The target is a nucleotidyltransferase from Candidatus Mancarchaeum acidiphilum.

Target sequence: MNTKVYIDDKLAEKWKELAMKRFGYGRGSISKAAEEALSMWVEKEQIVTTAFEKLKEAAIGEKNILALLLFGSYARKEPYHDIDIAIVIESNADKLKVLSIIESSVPEEPRFDFSIFNDMPMNMKSRVLNECIVIYNRKDYDLKEVSSDIIIKWSDIKPIIDSALV

Starting nanobody (VHH), numbered sequentially along the chain: QVQLVESGGGSVQAGGSLRLSCAASGSISSFFRLGWYRQAPGKQRELVAAIFLSGVLKYADFVKGRFTISRDNAKNTVYLQMNSLKPEDTAVYYCKARAVSPGGSAGTAAYWGQGTQVTVSS

The predicted pose of the binder on its target:
């Protein structure tokens, strides 16, 4: 199958050089390198999507978790290095217990970065809620109403803070 | 500030045993995850074993029942019992702890020890 993509010129030149060095200078060396790279990428993405399902299952089993919110570069559908997940918890929840349950539910994956949403400053809460993909939302937790309230409150406060900093 | 101090590394013949210790400056109940990582020359650092506050244990595939992670809350110490050691186990072994970030931050923090050398001769 022929597929056309844009690749940065310097990266493409280095990639082709290394492909020929590894697979030989004959026909098909670039295709072998591309197939290996794409296979690795597909495998890494499948690990991540499988992990989302396991995170959802763990959250369903833990009543103190109200929502799991994917945010950052991954949620914005950009190239990413980290996969940022905010955990919305009950106000009286044991954070260490929640983090232990969530982290232990997925394979060892250094790209995951878990945060407690409740402890975020208002500007971060607003950013998370504006860009997030909802992995899990407990049925009795009105995330839409909470999101609207937080975003509105930050939009009212931010101009005042920006003016004070000028 | 959290400090982790490893001990128990050294040289041993293949088939031998070592017990690594990681002493924490604070209570190890303050960490939702404790673990051991290793880095051999020319390789990336890799997980060896982890113990979670939830009670879950995780081991890398290469461990194959030879290593056991444990903790002693009273001594604020995490252990790695290494049996049936192979030359391939030669590496610097690092203790790692994860907690909620201090100072009102929403994130988590990782704390690393300085490492202890394990050398297994054939």
């Amino acid at each position: 199958m022929n597929t056309k993509v844009y690749i940065d010129d310097k990266l493409a030149e280095k990639w082709k050089e290394l492909a020929m060095k590894r697979f030989g200078y004959g026909r098909g060396s670039i295709s072998k390198a591309a197939e290996e790279a794409l296979s690795m990428w597909v495998e890494k993405e499948q690990i991540v999507t499988t992990a989302f399902e396991k995170l959802k299952e763990a959250a369903i089993g833990e009543k103190n978790i109200l929502a799991l919110l994917l945010f950052g570069s991954y949620a914005r559908k950009e190239p990413y290095h980290d996969i940022d997940i905010a955990i919305v918890i009950e106000s009286n929840a044991d954070k260490l217990k929640v983090l232990s349950i969530i982290e232990s539910s997925v394979p060892e994956e250094p790209r995951f970065d878990f945060s407690i949403f409740n402890d975020m400053p208002m500007n971060m809460k607003s950013r998370v809620l504006n860009e997030c993909i909802v992995i899990y939302n407990r049925k009795d937790y009105d995330l839409k109403e909470v999101s609207s309230d937080i975003i509105i409150k930050w939009s009212d406060i931010k101009p005042i803070i920006d003016s004070a900093l000028v | 500030q959290v400090q982790l101090v490893e001990s128990g590394g050294g040289s041993v013949q293949a088939g031998g045993s070592l017990r690594l210790s990681c002493a924490a400056s604070g209570s190890i109940s303050s960490f939702f995850r404790l673990g051991w990582y290793r880095q051999a020359p020319g390789k990336q650092r890799e997980l060896v074993a982890a113990i979670f506050l939830s009670g879950v244990l995780k081991y890398a595939d290469f461990v194959k029942g030879r290593f056991t992670i444990s903790r002693d809350n009273a001594k604020n110490t995490v252990y790695l019992q290494m049996n049936s050691l192979k030359p391939e186990d030669t590496a610097v072994y690092y203790c790692k702890a994860r907690a909620v970030s201090p100072g009102g931050s929403a994130g988590t923090a990782a704390y690393w020890g300085q490492g202890t050398q394990v050398t297994v001769s054939s």

All structures and binding changes here are computed predictions, not measurements.

## Round 1: position 105

With S105->P, the modelled interface deteriorated sharply. This CDR3 serine had only grazed the target's D119, and the variant could not be placed reliably on the target. Losing so faint a contact hardly explains that. Proline restricts the backbone, so it may have disturbed the neighboring A106, which hydrogen-bonded to the target. The starting design remained the parent.

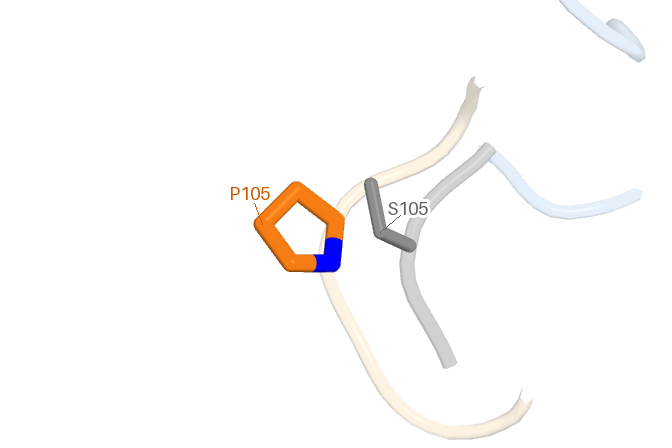
S105->P overlaid on the parent's pose, with the old side chain gray and the new one orange; target residues, blue in close-ups, are too distant to appear here. The close-ups each come from a single predicted structure, whose polar contacts are dashed; the discussion ignores those that don't recur across predictions.

## Round 2: positions 107 and 108

G107->S + T108->V was strongly disfavored by the calculation. In the parent's CDR3, G107 brushed the target's F114 and S115, while T108 rested against its L99. The variant had no dependable binding pose. Serine reduces backbone freedom, and valine replaces threonine's hydroxyl with a methyl, but the two effects could not be separated.

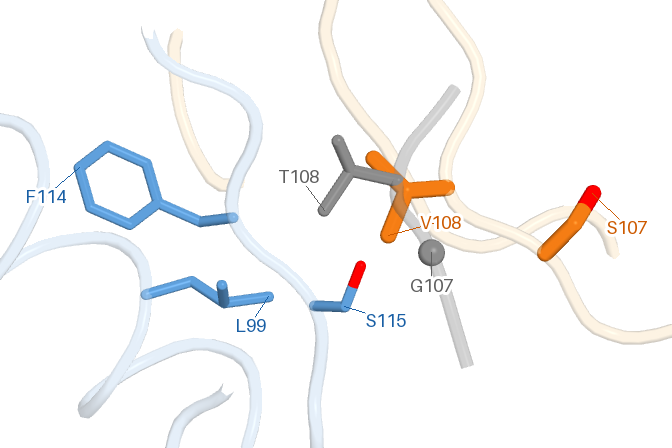
G107->S + T108->V overlaid on the parent's pose, with target residues L99, F114 and S115.

## Round 3: position 32

Computed binding went down steeply with F32->M. The CDR1 phenylalanine had lain across L96, L99, S100 and E103 of a target helix, with a backbone hydrogen bond to S100. With methionine, the placement became uncertain. A flexible chain probably covers this patch less well than a rigid ring of phenylalanine's size, even though both are hydrophobic.

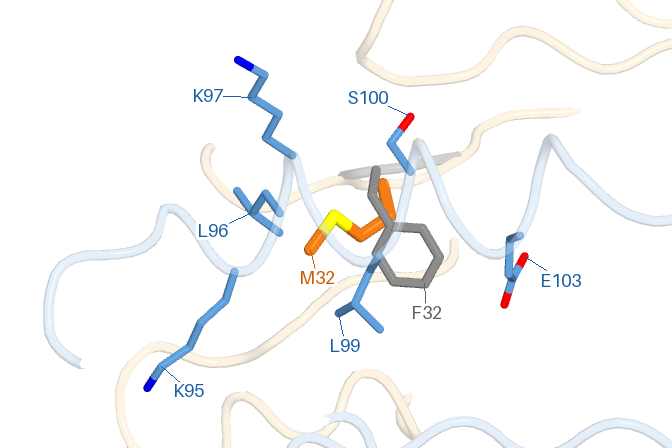
F32->M overlaid on the parent's pose, with target residues including L96, L99, S100 and E103.

## Round 4: position 106

The predicted effect of A106->S was strongly negative. The CDR3 alanine had made a backbone-to-backbone hydrogen bond with the target's strand residue I116 and nestled against D119 and M120. No trustworthy pose emerged for the variant. Serine can make the same backbone bond, so the likelier problem was a polar hydroxyl beside the target's methionine.

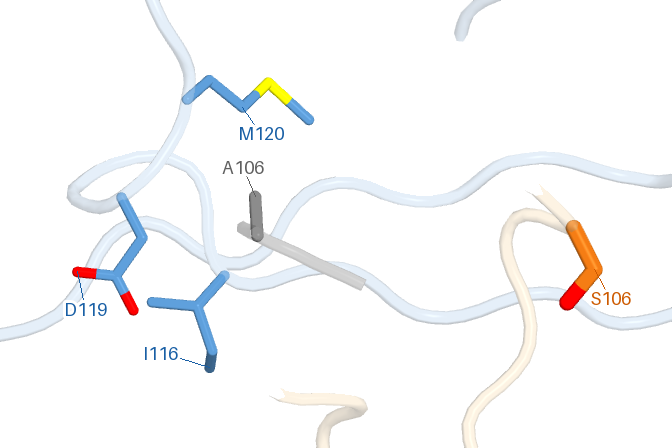
A106->S overlaid on the parent's pose, with target residues I116, D119 and M120.

## Round 5: position 52

F52->V made the modelled interface deteriorate. The CDR2 ring had covered the target's S100, E103 and S104, and the valine variant lacked a convincing pose. Small serines leave a helix face fairly flat, which suits a broad aromatic side chain. Valine was probably too short to cover the same area.

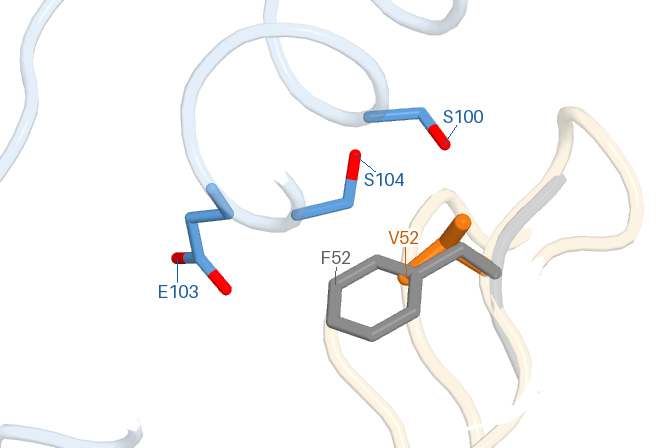
F52->V overlaid on the parent's pose, with target residues S100, E103 and S104.

## Round 6: position 106

With A106->L, computed binding went up. Leucine gave up alanine's backbone bond to the target's I116 and its contact with D119, but kept M120 and reached M124. Elsewhere, binder V100 picked up a contact with target K95, and binder Y37 lost its hydrogen bond to target E108. Hydrophobic packing against the methionines plausibly outweighed the losses. This variant became the parent.

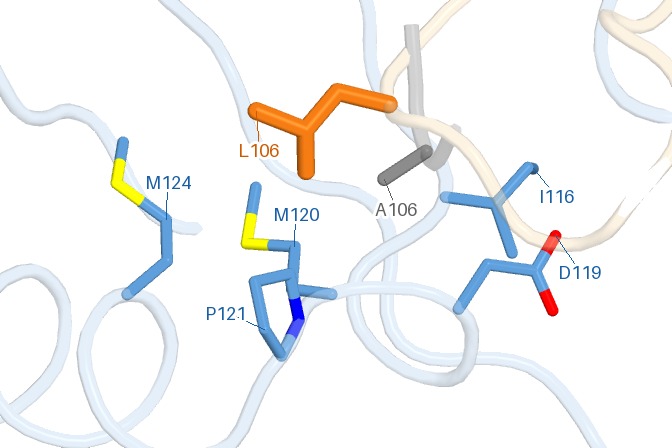
A106->L with target residues I116, D119, M120, P121 and M124.

## Round 7: position 32

The calculation strongly disfavored F32->W. In the new parent, the phenylalanine sat on the target's L96, L99 and S100, and tryptophan left the binding pose unresolved. Taken with the methionine result, this suggested that the site selects for shape, since neither a flexible chain nor a larger ring could stand in.

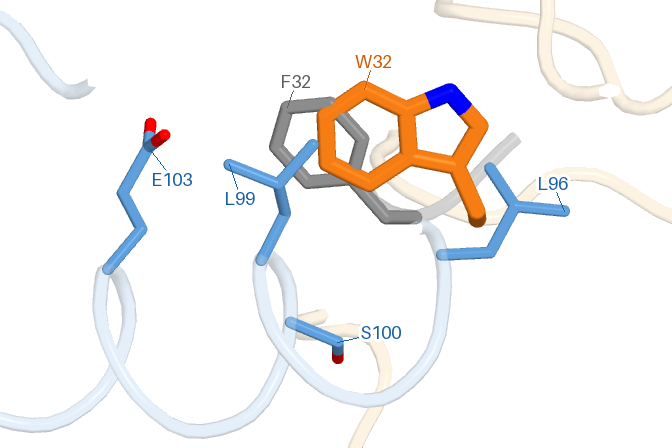
F32->W overlaid on the parent's pose, with target residues L96, L99, S100 and E103.

## Round 8: positions 105 and 108

S105->T + T108->I had a large negative predicted effect. The parent's S105 lay at the fringe of target D119 and its T108 leaned on target L99, while the variant found no reliable placement. Both pairs that removed the binder's hydroxyl at 108 had fared badly, hinting that it mattered. Each included a second edit, however, so that remained unproven.

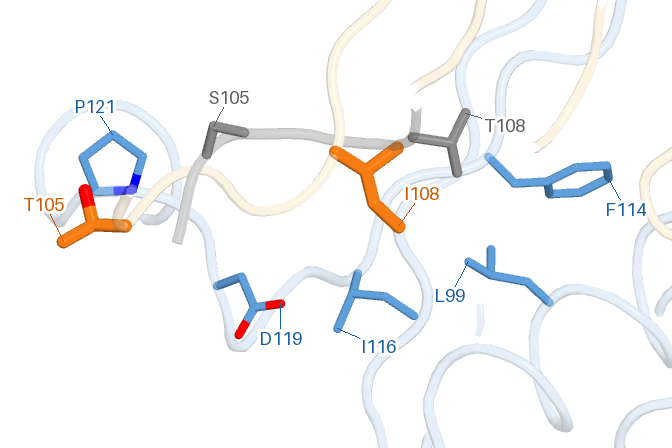
S105->T + T108->I with target residues L99, F114, I116, D119 and P121.

## Round 9: positions 33 and 52

Under R33->K + F52->I, the modelled interface deteriorated badly. R33 in CDR1 had formed salt bridges with the target's E103 and E108, and F52 had covered the adjacent helix face. The variant's pose was uncertain. Lysine keeps the charge but lacks arginine's broad, forked end, and isoleucine removes the ring, as valine had. Either edit, or both, could have been responsible.

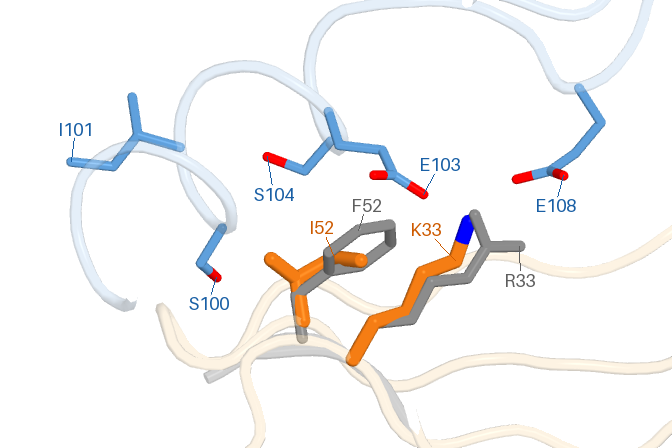
R33->K + F52->I overlaid on the parent's pose, with target residues S100, I101, E103, S104 and E108.

## Round 10: position 107

G107->R left computed binding about the same. The glycine had only skimmed the target's S115, whereas arginine reached D113 and formed a salt bridge. An exposed ion pair often gains little, because both partners give up water and freedom of movement. The edit was not kept, but it showed that glycine was not essential here.

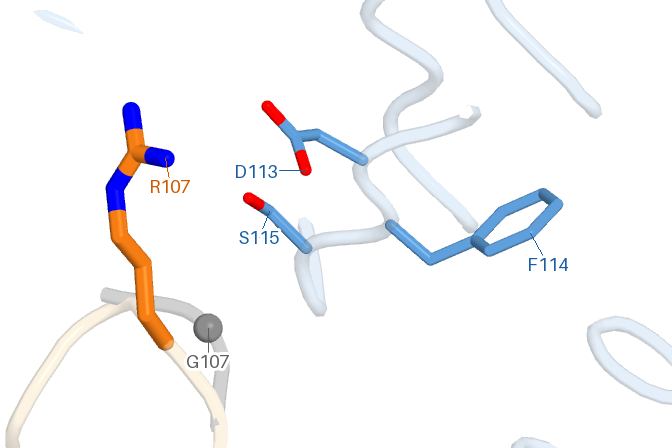
G107->R with target residues D113, F114 and S115.

## Round 11: position 54

The modelled interface improved greatly with S54->H. The CDR2 serine had hydrogen-bonded to the target's S100 through both backbone and side chain. Histidine preserved those bonds and also packed against S100 and I101, although binder V100 lost its contact with target K95. The imidazole ring probably suited this spot because it could cover more of the helix while still serving as a polar partner. The variant, carrying L106 and H54, became the parent.

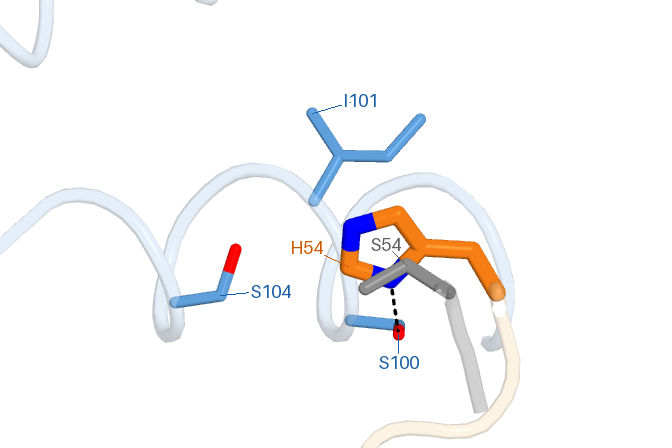
S54->H with target residues S100, I101 and S104.

## Round 12: positions 98 and 106

R98->K + L106->A was favored by the calculation. At the base of CDR3, lysine kept arginine's salt bridge to the target's E103 and also packed against it. L106 no longer had a consistent target contact in this parent, and the return to alanine restored the backbone bond to I116 and the packing on D119 and M120.

Binder R33 also gained packing on target E103, as did binder Y37 on target E108. Neither edit was tested alone in this parent, so the gain belonged to the pair. Both were carried forward, giving a parent with H54, K98 and the original A106.

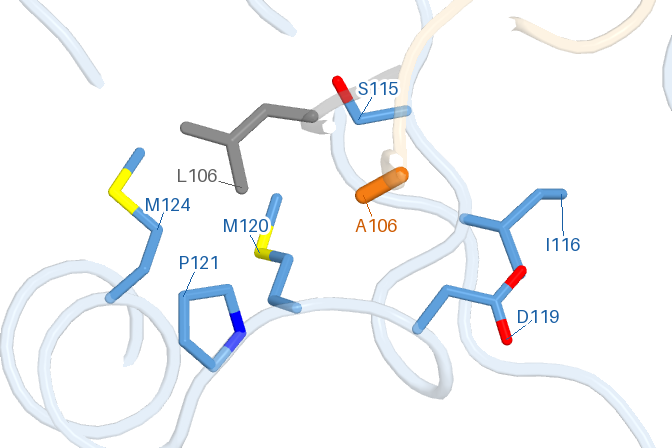
L106->A with target residues S115, I116, D119, M120, P121 and M124.

## Round 13: positions 53 and 56

The predicted effect of L53->A + V56->T was neutral. In CDR2, alanine lost leucine's packing on the target's L96 but retained the backbone hydrogen bond to S100. Threonine made only glancing contact with target S104, where valine had packed. These side chains therefore seemed to contribute little, unless their effects cancelled. The parent stayed as it was.

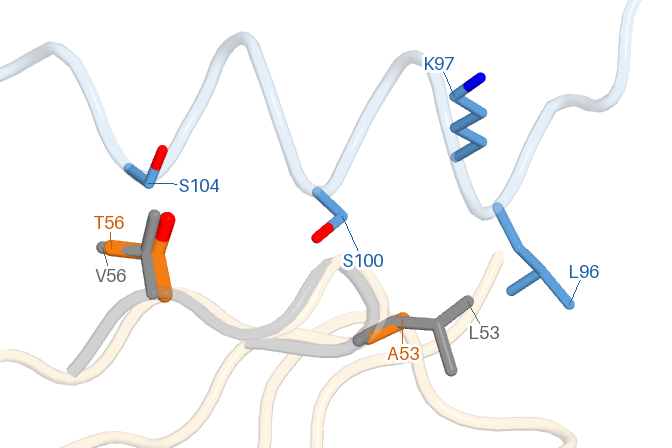
L53->A + V56->T with target residues L96, K97, S100 and S104.

## Round 14: position 107

With G107->A, the modelled interface was essentially unchanged. Alanine, like glycine, only brushed the target's F114 and S115. Tolerance of both a methyl group and an arginine suggested room to spare here. It also pointed toward T108->V as the cause of the loss in round 2, though serine was never tested alone at 107. Glycine was retained.

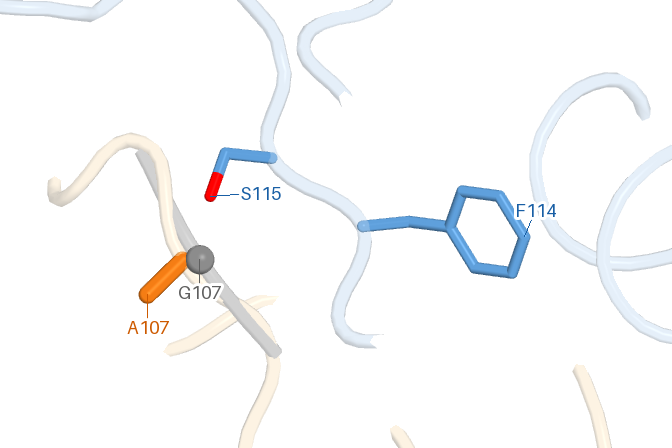
G107->A with target residues F114 and S115.

## Round 15: position 30

Computed binding held steady with S30->I. The CDR1 serine had been at the very edge of the target's L96, and isoleucine packed against it. The pairing was chemically reasonable, but binder F32 and L53 already contacted that leucine, perhaps leaving little to gain. The edit was not adopted.

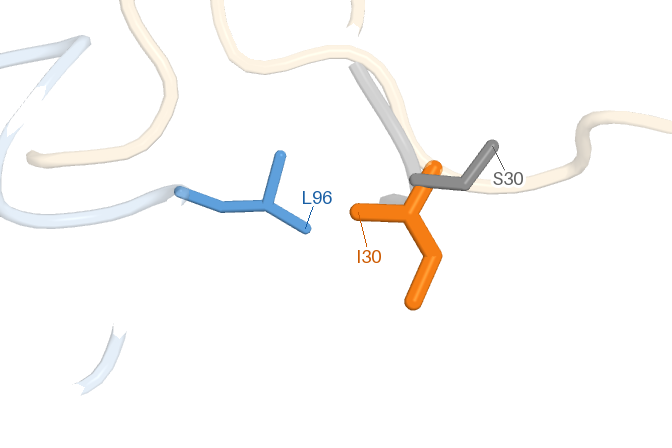
S30->I with target residue L96.

## Round 16: position 106

A106->S, now on the H54 and K98 parent, was disfavored by the calculation. Serine kept the backbone bond to the target's I116 and the packing on D119 and M120, so the local contacts did not explain the decline.

The differences lay farther away. Binder R33 lost its salt bridge to target E108 and its packing on E103, and binder Y37 lost its hydrogen bond to E108. Binder R33 and L47 picked up contacts with target P107. The hydroxyl may have nudged the nanobody into a poorer register. The penalty was milder than in round 4, and alanine stayed.

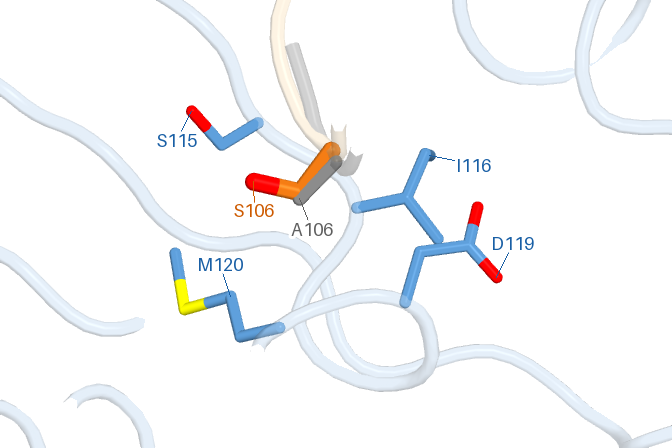
A106->S with target residues S115, I116, D119 and M120.

## Round 17: position 33

R33->E sent computed binding far down. Arginine had packed on the target's E103 and bridged it and E108, whereas glutamate put a negative charge next to E103. The pose shifted, with binder F32 leaving E103 and binder Y37 trading E108 for the target's P107 and P110. Binder Q44 also met target K44. Repulsion in place of the salt bridges was the likely cause, and the new contacts did not compensate.

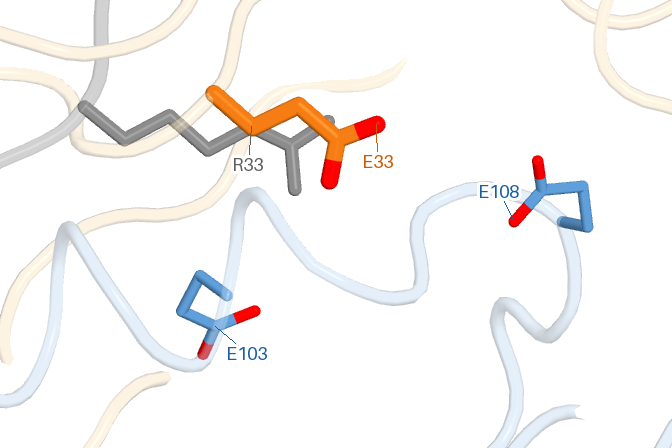
R33->E with target residues E103 and E108.

## Round 18: position 105

The calculation was indifferent to S105->R. Like serine, arginine only grazed the target's D119, forming no salt bridge despite the opposite charge. Tolerance of such a large side chain supported the idea that proline's penalty in round 1 came from the backbone. The parent was kept.

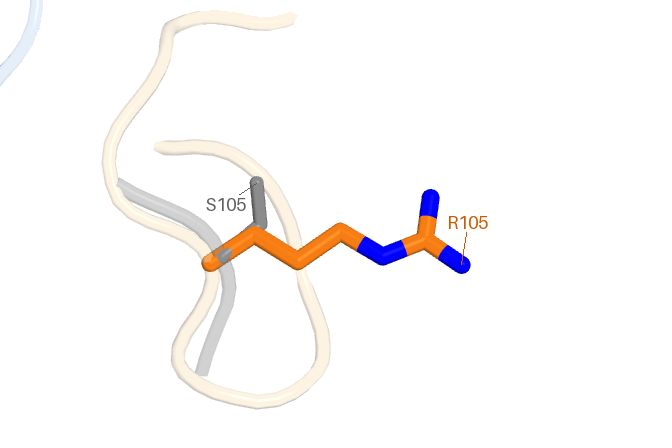
S105->R, with no target residue close enough to be drawn.

## The resulting design and what the target wants

The best design was the round 12 variant, which differed from the start by S54->H + R98->K. Its modelled interface was greatly improved and confidently predicted.

Final sequence: QVQLVESGGGSVQAGGSLRLSCAASGSISSFFRLGWYRQAPGKQRELVAAIFLHGVLKYADFVKGRFTISRDNAKNTVYLQMNSLKPEDTAVYYCKAKAVSPGGSAGTAAYWGQGTQVTVSS

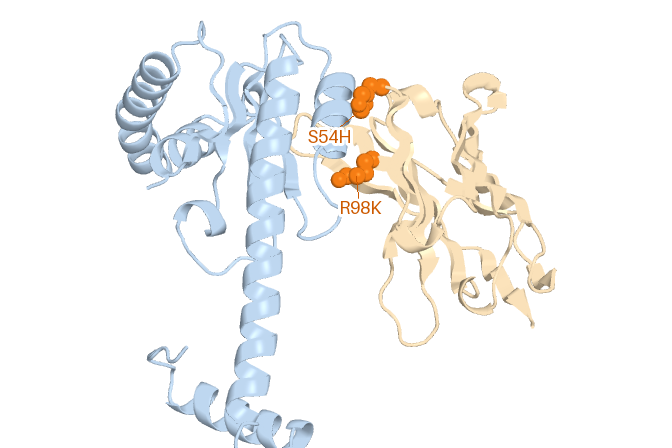
The whole final complex, with the target pale blue, the nanobody pale orange and the side chains that differ from the start as orange spheres.

The predictions favored close coverage of the target's helix from L96 to S104. That meant phenylalanine at binder positions 32 and 52, and at 54 a histidine that both hydrogen-bonded to target S100 and packed against I101. Methionine or tryptophan at 32 and valine at 52 were disfavored.

The target's E103 and E108 called for positive charge. Binder R33 bridged both, K98 paired with E103, and the framework residues Y37 and L47 contacted E108. A negative charge at 33 was strongly disfavored, and lysine there was tested only in a disfavored pair.

Near the target's I116 and M120, the predictions favored a nonpolar residue at binder position 106. Leucine helped in the starting design, while alanine, with its backbone bond, served in the final one. Serine at 106 and proline at 105 were edits to avoid, and T108 looked safest left alone, on evidence from paired edits only. Positions 30, 53, 56 and 107 tolerated some changes, but extra contacts at 30 and 107, even a salt bridge, brought no predicted gain.